Fitting a nanobody to the strands of glucose-1-phosphate adenylyltransferase

This site on glucose-1-phosphate adenylyltransferase from Chloroflexota mixes nonpolar side chains on short strands with charged groups and loop backbone. A binder has to cover the greasy parts without depriving the polar ones of the hydrogen bonds that water supplies. All structures and effects described here come from computation, and none was measured by experiment.

The target sequence is: MQLTNAADLLALNRHYLTTGGDTPQLAPRTVGQHTHLITPLRIEEGTTIGPGCVIGPRVYIERNCRIGADVLIKDAVILRDTVIEDGKQVVGEVVS

The starting nanobody is: EVQLVESGGGLVQAGGSLRLSCVASGITIRSRRMAWYRQPPGNERDWVATILGDVTVEADSVKGRFTVSRDNAKNTLYLQMNSLEPEDTATYYCWDRKSDIWGQGTLVTVSS

Numbering runs sequentially along each chain, without an antibody scheme. The binder's CDR2 lies against target I38, V54, L72, K74, Q89 and V91. Its framework meets target H36, I38, T39 and V54, while CDR1 reaches target G52 and CDR3 target D70. Each trial alters the current lead, initially this starting design.

Trial 1 changes S to N at position 31 and E to Y at position 58, and is predicted to bind worse. Binder S31 had no lasting contact and E58 only grazed target I38. The variant has no reliable pose, and those sparse contacts do not explain why.

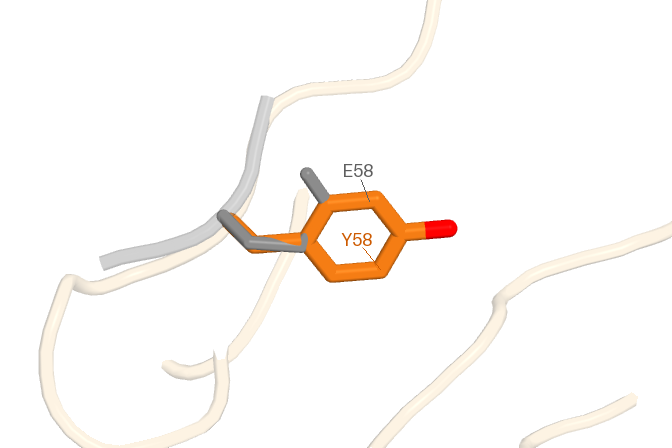
E to Y at position 58, with no target residue near enough to draw; close-ups show old side chains gray, new ones orange and target residues blue. Each close-up shows one of several predicted models, with close polar atoms joined by dashes; a bond that most other predictions lack is treated as absent in the text.

Trial 2 pairs R to L at position 33 with E to Y at position 58. Predicted binding is far worse. Binder R33 hydrogen-bonded to the backbone of target G52, which a leucine side chain cannot do. That may matter, but the placement is uncertain and tyrosine 58 could share the blame.

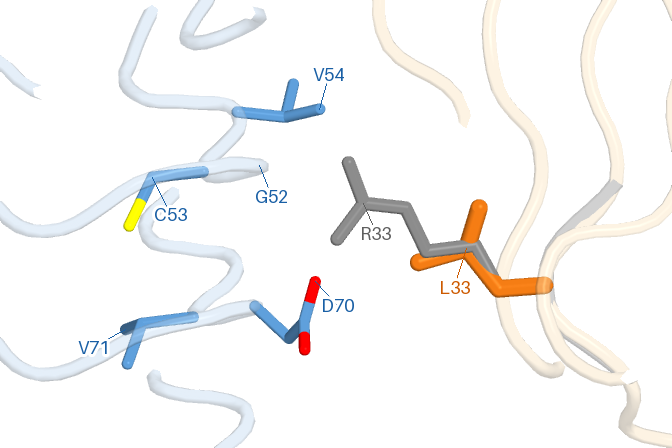
R to L at position 33, overlaid on the lead's pose, near target G52, V54 and D70.

With R to Y at position 33 and E to L at position 58, trial 3 is also predicted to bind far worse. No dependable pose emerges. Tyrosine may be unable to reproduce arginine's bond to target G52, though the two changes cannot be separated.

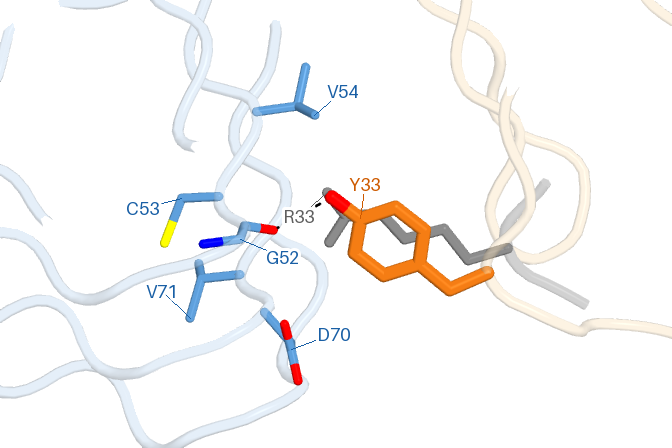
R to Y at position 33, near target G52, V54 and D70.

Trial 4 makes T to I at position 50 and V to S at position 55, and the prediction is far worse binding, with no settled pose. Binder T50 rested on target V54, and V55 on target L72, Q89 and V91. Serine plausibly gives up nonpolar cover, while isoleucine may crowd its neighbors.

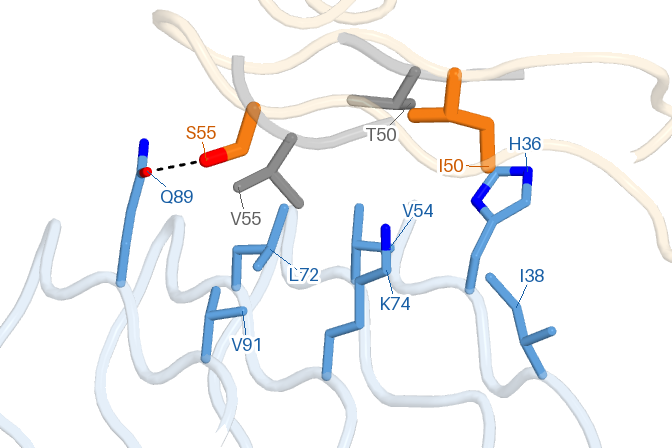
V to S at position 55 and T to I at position 50, with target V54, L72, Q89 and V91.

Trial 5, R to L at position 33 plus V to T at position 55, is predicted to bind far worse. It removes the side chain bonded to target G52 and puts a hydroxyl where valine met target L72 and V91. Without a trustworthy pose, either remains a suspect.

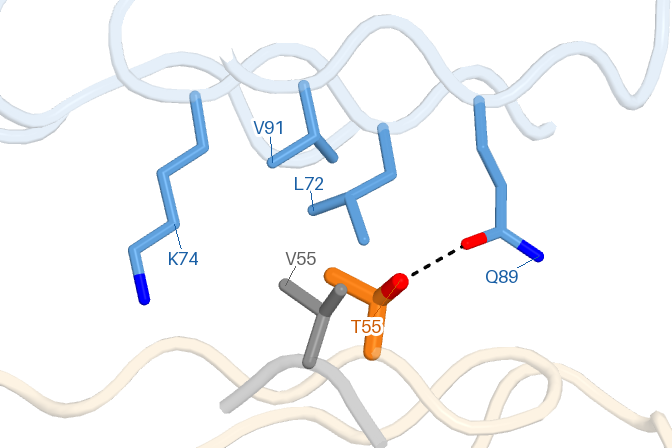
V to T at position 55, near target L72, Q89 and V91.

Trial 6 changes L to F at position 52, T to N at position 56 and V to I at position 57. It is predicted to bind about as well as the current lead, which stays. Binder F52 keeps target L72 but loses Q89, whereas I57 adds target L72 and K74 to I38 and V54, so gain and loss may cancel. Binder N56 preserves the bond to target K74, which uses the binder's backbone.

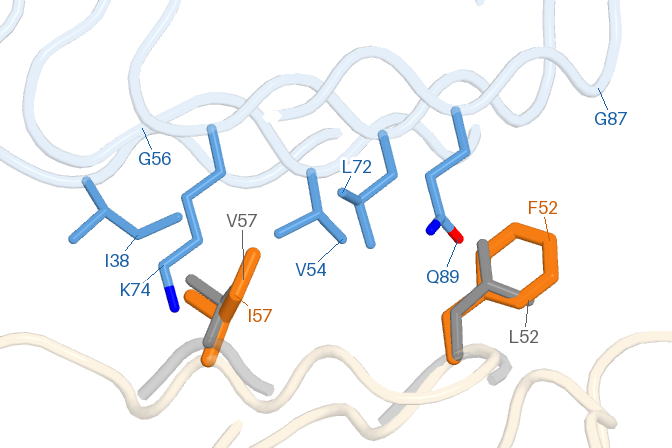
V to I at position 57 and L to F at position 52, with target I38, V54, L72 and K74.

For trial 7, L to V at position 52 and V to S at position 55, predicted binding is far worse. Both original side chains touched target L72 and Q89. Shrinking them together may leave that patch poorly covered, although the variant cannot be placed with confidence.

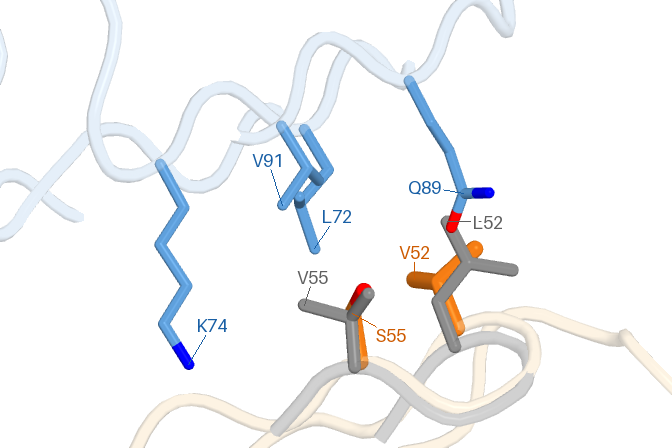
V to S at position 55 and L to V at position 52, near target L72, Q89 and V91.

Trial 8 brings L to M at position 52 and R to K at position 97, and is predicted to bind better. Methionine still lies against target L72 and Q89, and lysine retains the salt bridge to target D70, while binder T50 slips from target V54. These contacts do not clearly explain the gain. Both changes enter the current lead.

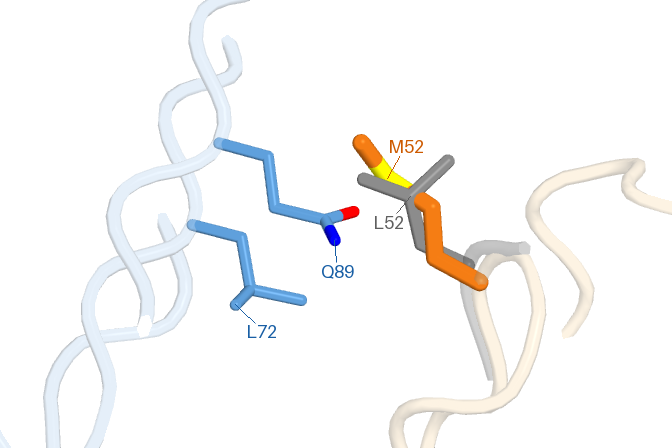
L to M at position 52, beside target L72 and Q89.

Trial 9 combines M to L at position 52, V to T at position 55 and K to R at position 97. The result is predicted to bind worse. Binder T55 trades target V91 for L72 and a hydrogen bond to Q89, which L52 no longer touches. Binder R97 keeps the salt bridge but loses its packing against target D70, and R33 loses a bond the lead makes to that residue's backbone. The new hydrogen bond apparently does not repay these losses.

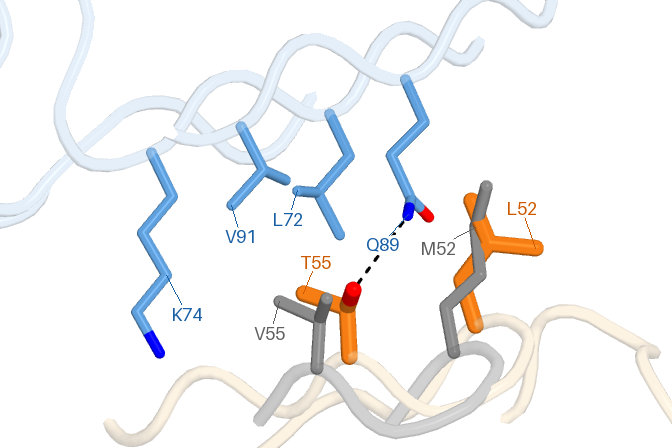
V to T at position 55 and M to L at position 52, with target L72, Q89 and V91.

In trial 10, V to F at position 55 and K to I at position 97 give far worse predicted binding and no reliable pose. Isoleucine cannot form lysine's salt bridge to target D70, and phenylalanine may be too large for valine's place against target V91.

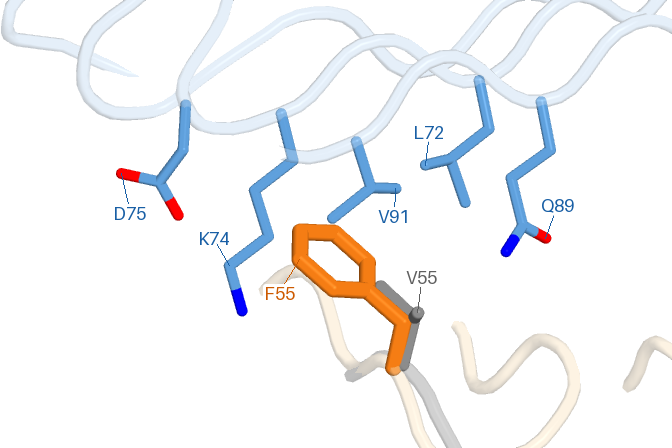
V to F at position 55, overlaid on the lead's pose, near target L72, Q89 and V91.

Trial 11 changes R to Q at position 33, T to D at position 50 and T to I at position 56. It is predicted to bind far worse, and its placement is unresolved. Glutamine may fall short of the target G52 and D70 backbones that arginine reached, and aspartate brings charge beside nonpolar target V54. Binder T56 bonded through its backbone, so isoleucine's effect is unclear.

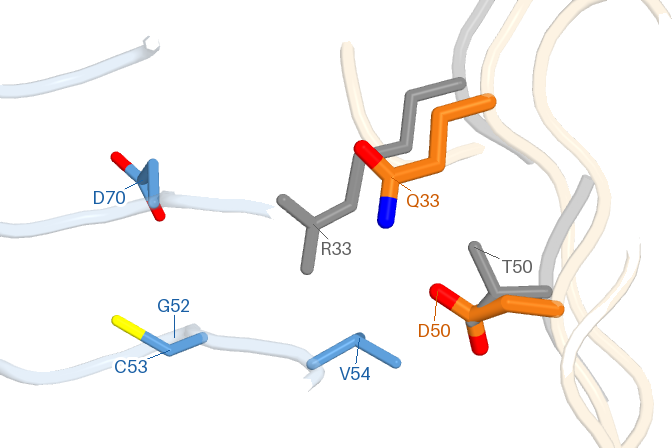
R to Q at position 33 and T to D at position 50, near target G52, V54 and D70.

Trial 12, T to I at position 28 with R to W at position 33, is predicted to bind better. Tryptophan exchanges arginine's hydrogen bonds for broad packing across target V54, D70, V71 and L72, and binder K97 now bonds to the target G52 backbone. Position 28 makes no stable contact either way, so the large ring is the likelier cause. The current lead takes both changes.

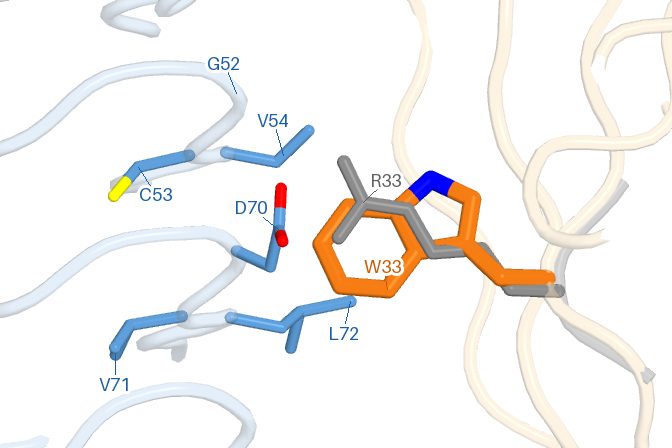
R to W at position 33, with target V54, D70, V71 and L72.

Trial 13 makes W to F at position 33 and T to Q at position 56. Binding is predicted to be far worse. The smaller ring only brushes target G52, V54 and D70, and binder K97 loses its bond to target G52. Binder Q56 keeps the backbone bond to target K74, which points to lost coverage at position 33.

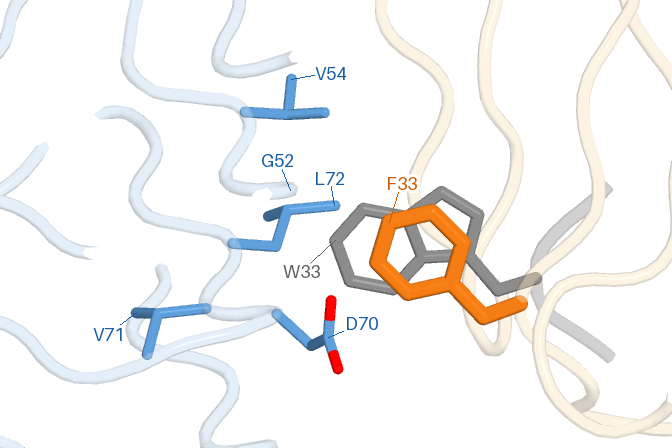
W to F at position 33, with target G52, V54, D70 and L72.

Trial 14 changes S to N at position 31, M to A at position 52 and S to L at position 99, and is predicted to bind better. Alanine hardly reaches target L72 and Q89, where methionine packed, and positions 31 and 99 have no persistent contact before or after. The contacts leave this gain unexplained. All three changes pass into the current lead.

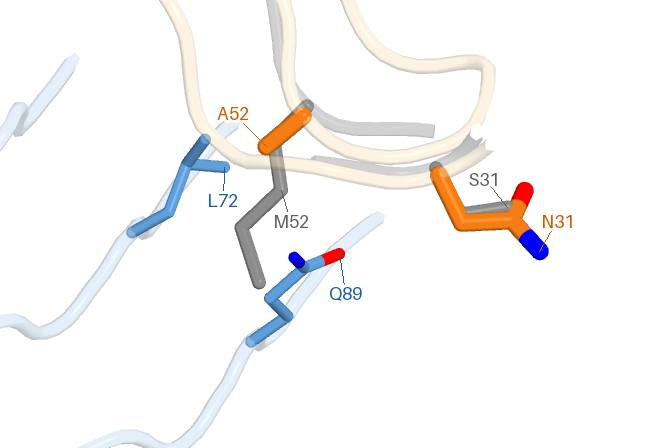
M to A at position 52 and S to N at position 31, with target L72 and Q89.

Trial 15 applies W to R at position 33 and K to R at position 97, for far worse predicted binding. Binder R33 offers a bond to the target D70 backbone in place of the ring's packing. Binder R97 only skims target D70, without lysine's salt bridge or bond to target G52. Binder T50 and V55 also lose target V54 and L72, respectively, suggesting wider loosening.

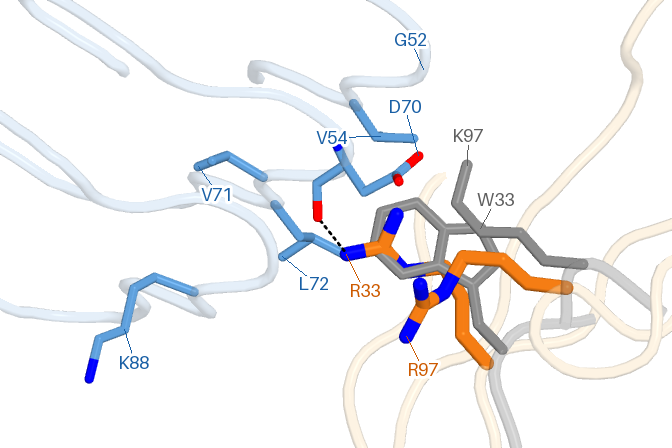
W to R at position 33 and K to R at position 97, with target G52, V54, D70 and L72.

Trial 16, W to I at position 33 and T to N at position 50, is predicted to bind far worse and yields no convincing pose. Both original residues lay against target V54. Isoleucine probably cannot span tryptophan's footprint, and asparagine's amide may suit that nonpolar surface poorly.

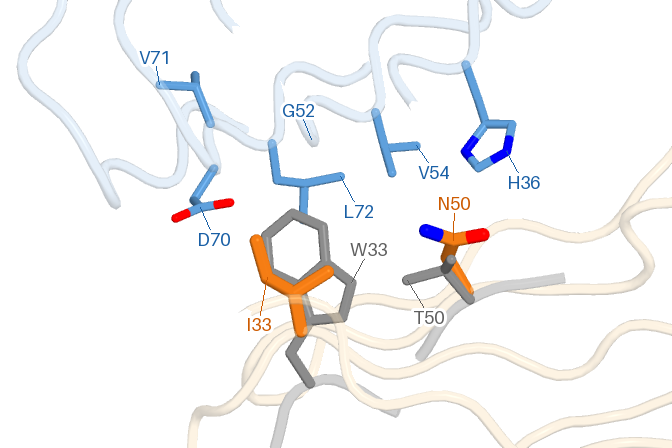
W to I at position 33 and T to N at position 50, near target V54, D70, V71 and L72.

The best design is the one from trial 14, confidently posed and predicted to bind far better than the start. It carries the new residues I28, N31, W33, A52, K97 and L99.

Its sequence is: EVQLVESGGGLVQAGGSLRLSCVASGIIIRNRWMAWYRQPPGNERDWVATIAGDVTVEADSVKGRFTVSRDNAKNTLYLQMNSLEPEDTATYYCWDKKLDIWGQGTLVTVSS

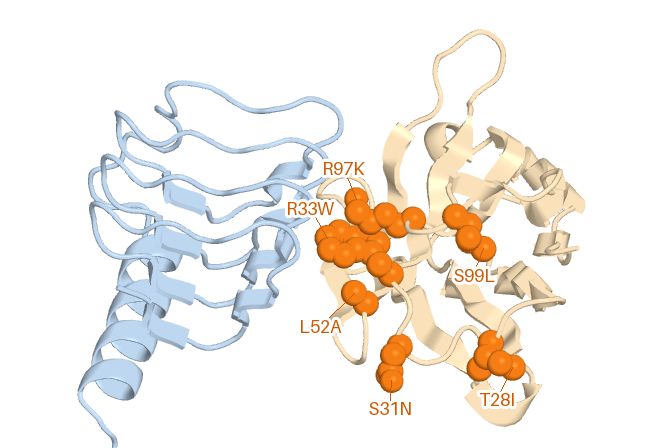
The final complex, with target pale blue, binder pale orange and side chains that differ from the start as orange spheres.

The predictions favor tryptophan at binder position 33, spread across target V54, D70, V71 and L72, and lysine at 97, pairing with target D70 and the G52 backbone. They favor compact side chains in CDR2: T50 on target V54, V55 on target L72 and V91, and valine or perhaps isoleucine at 57 on target I38 and V54. Position 52 needs little bulk, and 56 contributes through its backbone. In the framework, binder Y37 bonds to target H36, W47 covers target H36 and I38, and D60 and K63 bond to target T39, though none of these was varied.

The predictions disfavor smaller replacements for binder W33, loss of the positive charge at 97, polar or bulky residues at 55, and replacing T50 or E58. Since changes always came in groups, each of these preferences is an inference.